Engineer: The target is ribosomal RNA small subunit methyltransferase G from Rhodobacterales: MHDVLRELDVSRETSERLARYADLLEKWSQKINLVSPTTLSEADVRHFADSAQLLTLVHPENGKWVDLGSGAGFPGLVVATIAAERHPALHVIMIESDQRKCVFLRTVIRELGLEARVLTERIERVEPQQAQYISARALAPLDDLLPLVHRHCAPGCVALLPKGATWKKEVEKARGQWRFSLASHKSRTDPGAVILEIGDIAHA

The starting binder is a nanobody, numbered sequentially along its chain: DVQLQESGGGLVQAGGSLRLSCAASGSISDLYAMGWWRQAPGKEREFVARIGLLGFIILADSVKGRFTISIDSAENTLALQMNRLKPEDTAVYYCFALNDDRYWGQGTQVTVSS

Where do they meet?

Analyst: On a charged surface of the target that includes helix residues R17, A84, E85 and I109 to L112, and loop residues P88, A89 and G113 to E115. The nanobody uses all three CDRs and some framework. Every structure and outcome here is computed, with none measured in a lab.

Engineer: Call the best design so far the parent. Suppose it takes R102Y. What happens to binding?

Analyst: It is predicted to weaken. R102, in CDR3, forms a salt bridge with the target's E115. Tyrosine still touches E115 and hydrogen-bonds to it, but that apparently cannot replace the charge pairing.

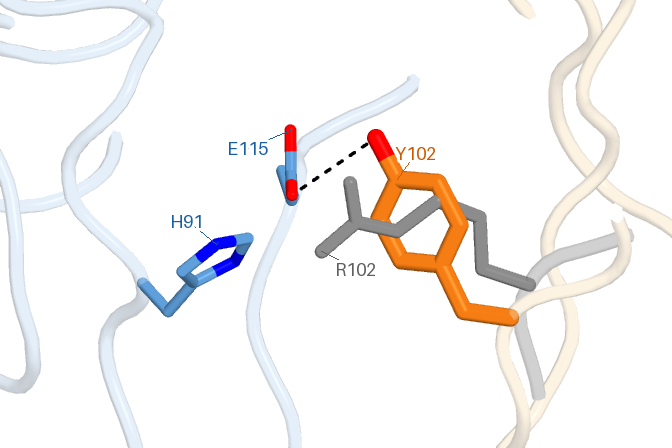
R102Y near the target's H91 and E115, with the old side chain gray, the new one orange and target residues blue. Dashes in these pictures mark polar contacts in a single prediction; the description keeps to bonds found in a majority of the models.

Engineer: True or false: Y32F+G52R+D100Y strengthens binding.

Analyst: False; predicted binding is far weaker, with no reliable pose. In the parent, CDR1's Y32 lies against the target's I109, R110 and G113 and hydrogen-bonds to the L114 backbone. Phenylalanine lacks its hydroxyl, while the other mutations add bulk where G52 grazes the target's G113, and D100 its R110 and R117. Any of them could be responsible.

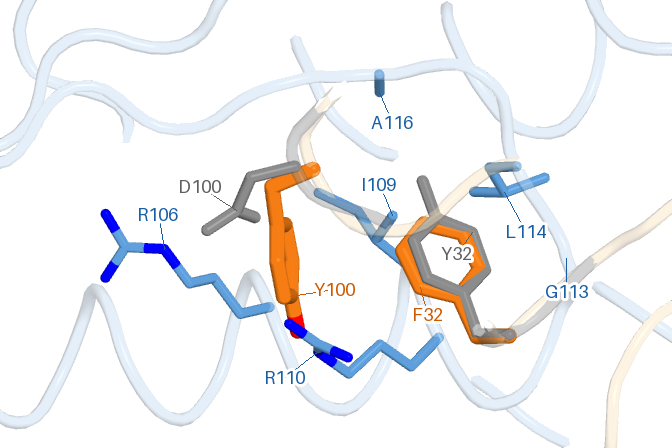
D100Y and Y32F, overlaid on the parent's pose, near the target's R106, I109, R110 and L114.

Engineer: Is Y32E a stronger binder, a weaker one, or no change?

Analyst: Much weaker, by prediction, and its placement is uncertain. Glutamate removes the ring and likely puts a negative charge near the target's backbone carbonyls around L114, to which it cannot donate a hydrogen bond.

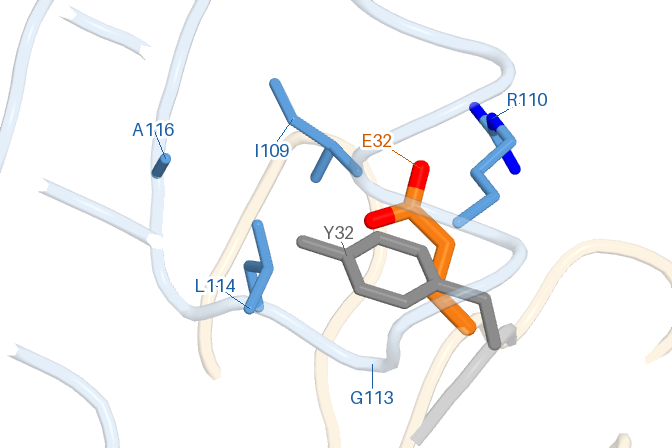
Y32E, overlaid on the parent's pose, near the target's I109, R110 and L114.

Engineer: What would I58R+L98M+D100T do?

Analyst: Binding would probably fall sharply, as no dependable pose emerges. CDR2's I58 rests against the target's R17, A84 and E85, and CDR3's L98 against E115, while D100 is peripheral. Arginine at 58 might crowd or repel R17, but its effect can't be separated from the others.

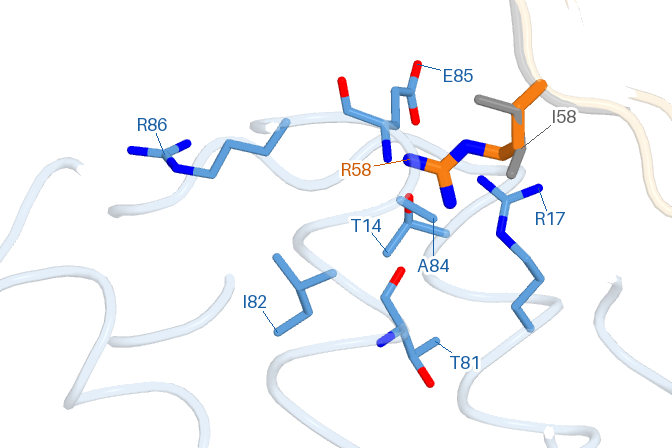
I58R, overlaid on the parent's pose, near the target's R17, A84 and E85.

Engineer: True or false: L98F improves binding.

Analyst: False; modelled binding weakens. The ring keeps contact with the target's E115 and reaches L114. However, the binder's Y32 loses both G113 and its hydrogen bond to L114, and framework W37 leaves P88. The extra bulk seems to displace useful neighbors.

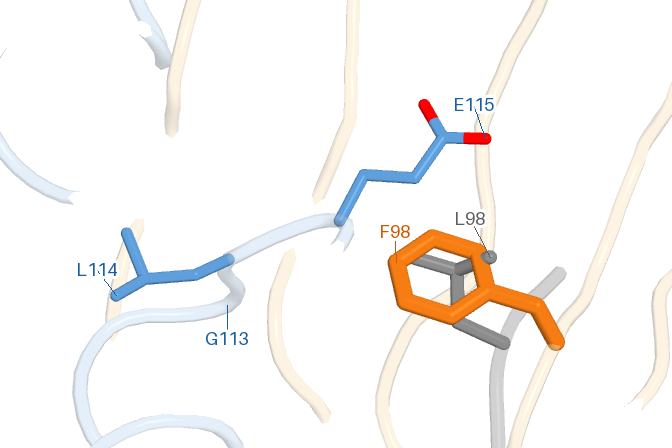
L98F beside the target's G113, L114 and E115.

Engineer: How would you sort Y32F+L59F+R102Y: stronger, weaker or unchanged?

Analyst: Far weaker in the prediction, with no trustworthy arrangement. It removes the Y32 hydroxyl, enlarges a CDR2 residue that only brushes the target's E85, and gives up the R102 salt bridge. R102Y is unfavorable alone, but the others' shares are unknown.

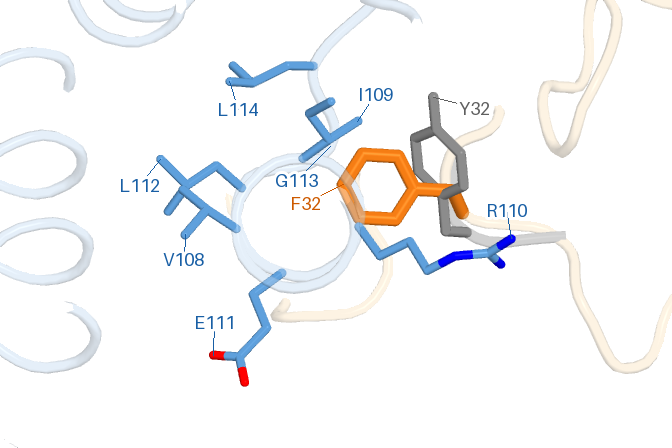
Y32F, overlaid on the parent's pose, beside target residues V108 to L114.

Engineer: Suppose we introduce Y32D.

Analyst: Binding is expected to drop steeply, again without a convincing pose. Aspartate is charged like glutamate and shorter still. Even with the target's R110 nearby, this spot appears to reject acids.

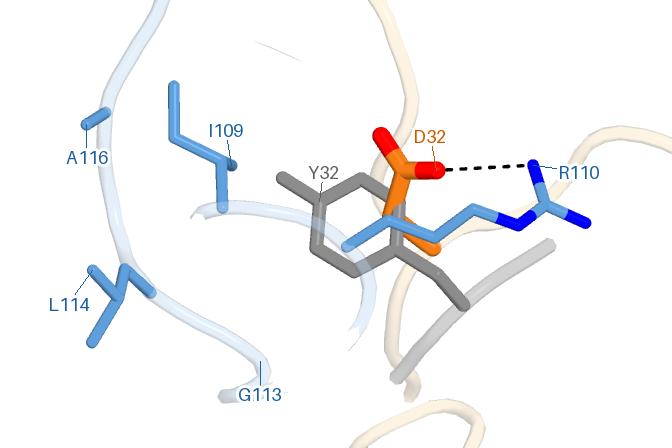
Y32D near the target's I109, R110 and L114.

Engineer: True or false: I57T strengthens binding.

Analyst: False; computed binding is essentially unchanged, so the parent stays. This CDR2 residue hydrogen-bonds to the target's R17 through its own backbone, which threonine does equally well.

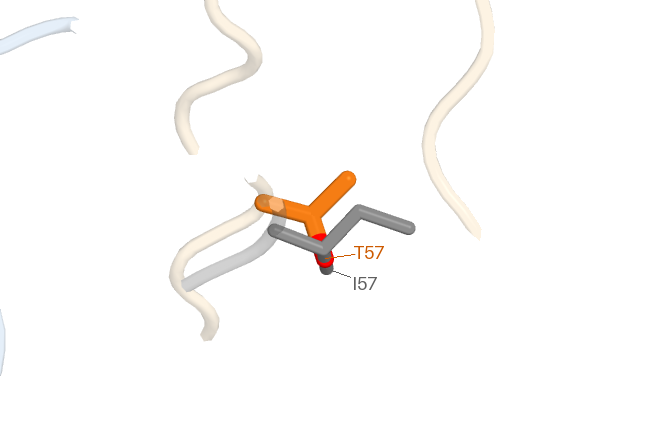
I57T, with no target residue close enough to be drawn.

Engineer: Where does I58S fall: stronger, weaker or no change?

Analyst: Much stronger, as predicted, and it becomes the parent. Isoleucine merely leans on the target's R17, A84 and E85, whereas serine hydrogen-bonds to R17 and the A84 backbone. A small hydroxyl seems to suit this polar spot. Nearby, the binder's F56 trades R20 for E13, and the I57 backbone switches from R17 to E13. W37 loses P88.

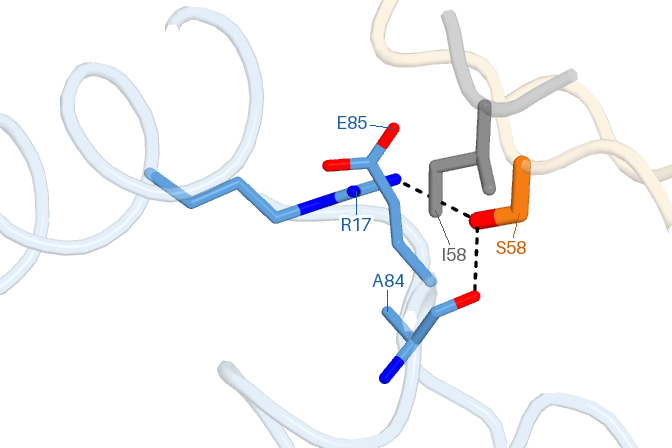
I58S among the target's R17, A84 and E85.

Engineer: What happens if that parent takes Y32Q?

Analyst: Binding likely improves, and the mutation is carried forward. Glutamine gives up the target's G113 but keeps I109, R110 and the hydrogen bonds tyrosine makes in this parent to the L114 and A116 backbone. The binder's A33 now meets G113, while R50 loses its bond there. Unlike the acids, a neutral amide can donate to carbonyls, though the contacts don't show why it beats tyrosine.

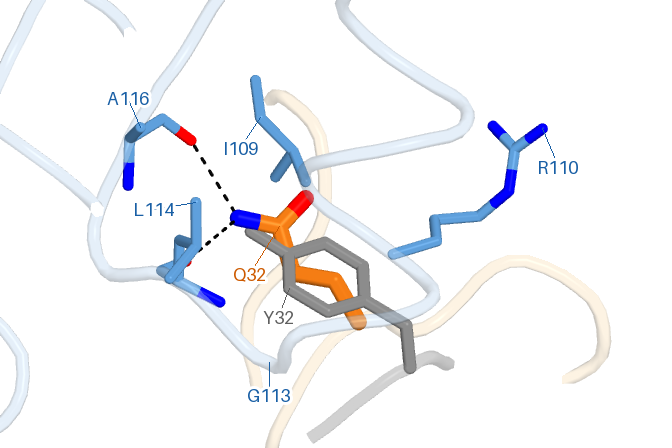
Y32Q near the target's I109, R110, L114 and A116.

Engineer: True or false: L54R+I57T+N99D strengthens binding.

Analyst: True, predicted binding improves, making this the parent. In CDR2, R54 keeps leucine's contact with the target's E111 and adds a salt bridge, despite approaching the like-charged R20. The T57 backbone bonds to R17 as well as E13. In CDR3, N99 skims A116, while D99 has no lasting contact. The binder's D101 also pairs with R117, F47 gains A89 and R50 settles against E115, though A33 leaves G113. Better charge matching is plausible, but no single mutation can claim the gain.

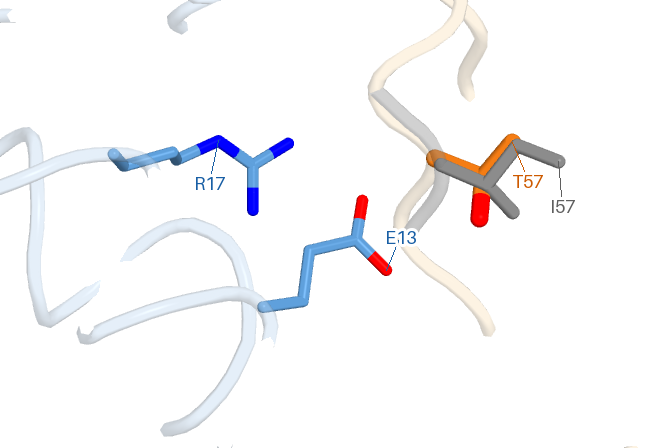
I57T beside the target's E13 and R17.

Engineer: Stronger, weaker or no change for F56Y?

Analyst: No real change is predicted, and the parent keeps phenylalanine. Tyrosine retains the target's R17 and L112 but loses E13 and E16, and the binder's D100 drops its backbone bond to R117. The contacts don't explain why these losses matter so little.

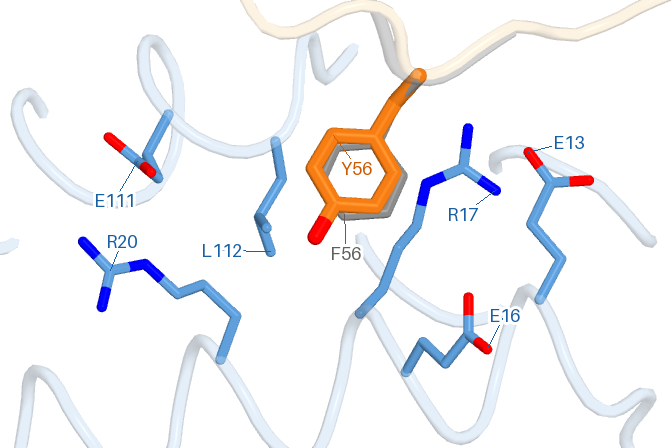
F56Y near the target's E13, E16, R17 and L112.

Engineer: Suppose R102S goes in.

Analyst: Binding would probably weaken. Serine is too short to hold the target's E115, and the neighboring D101 loses its salt bridge to R117. As with tyrosine, removing the positive charge appears costly.

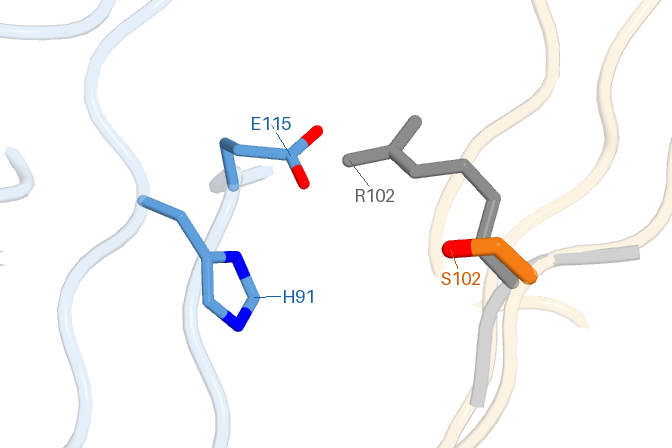
R102S near the target's H91 and E115.

Engineer: True or false: S58Y improves binding.

Analyst: False; it is modelled as weaker. Tyrosine lies against the target's R17 and A84 and bonds to the L112 backbone, but forfeits serine's hydrogen bonds. The binder's R50 moves its bond from P88 to G113, F47 loses A89 and F56 loses E16. New contacts, including a salt bridge from K64 to the target's E85, apparently don't compensate.

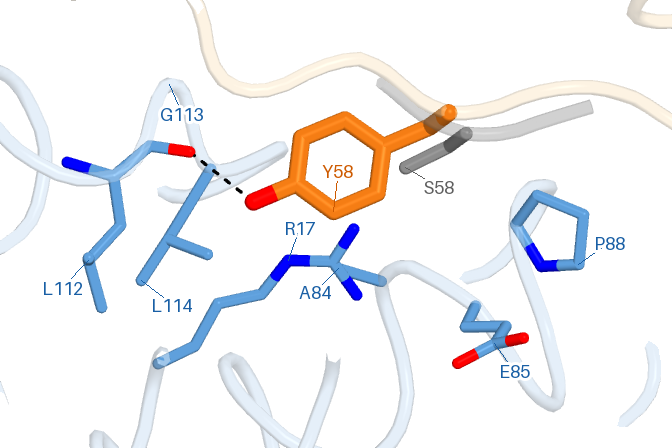
S58Y near the target's R17, A84 and L112.

Engineer: Which bin for F56L+S58D+D100S: stronger, weaker or unchanged?

Analyst: Far weaker, according to the prediction. L56 touches the target's R17, R20 and L112 but loses E13 and E16. D58 forms a salt bridge with R17, yet lacks serine's bond to the A84 backbone. S100 keeps the backbone bond to R117 but loses this parent's salt bridge to R106. The binder's T57 also releases E13. The blame can't be divided, but a new charge pair doesn't guarantee a gain.

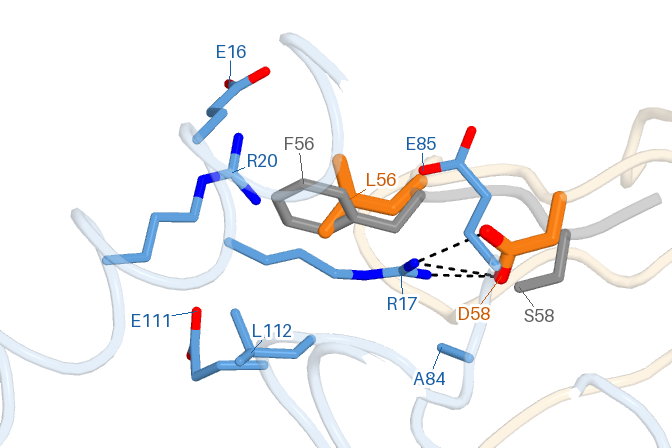
F56L and S58D near the target's E16, R17, R20, A84 and L112.

Engineer: Which design is best overall?

Analyst: The one with Y32Q+L54R+I57T+I58S+N99D, predicted to bind far better than the start, with a confidently modelled interface: DVQLQESGGGLVQAGGSLRLSCAASGSISDLQAMGWWRQAPGKEREFVARIGLRGFTSLADSVKGRFTISIDSAENTLALQMNRLKPEDTAVYYCFALDDDRYWGQGTQVTVSS

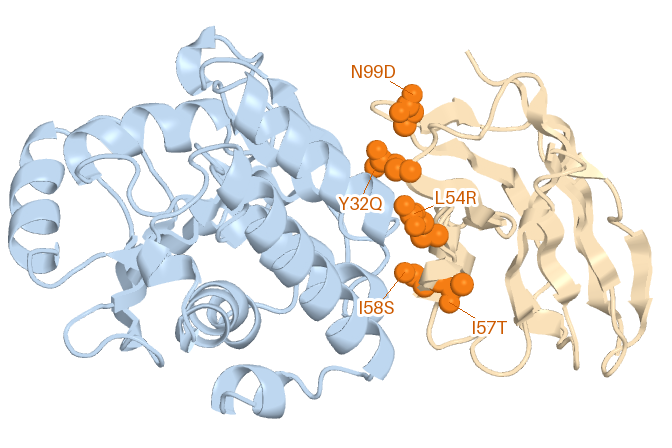
The final complex, with the target pale blue, the binder pale orange and side chains that differ from the start as orange spheres.

Engineer: What does this target want from a binder?

Analyst: The predictions favor a small, neutral hydrogen-bonding residue at binder position 58, serine, facing the target's R17 and A84. At 32 they favor a neutral donor, best glutamine, reaching the L114 and A116 backbone. At 102 they favor arginine, paired with E115.

Either phenylalanine or tyrosine serves at 56, against the target's R17 and L112, while 57 works through its backbone. The best design also has F47 against P88 and A89, and pairs the binder's R50 with E115, R54 with E111, D100 with R106 and D101 with R117, though none of those is tested alone.

The predictions argue against acids at 32, bulky side chains at 58, enlarging L98 to phenylalanine, and losing the charge at 102.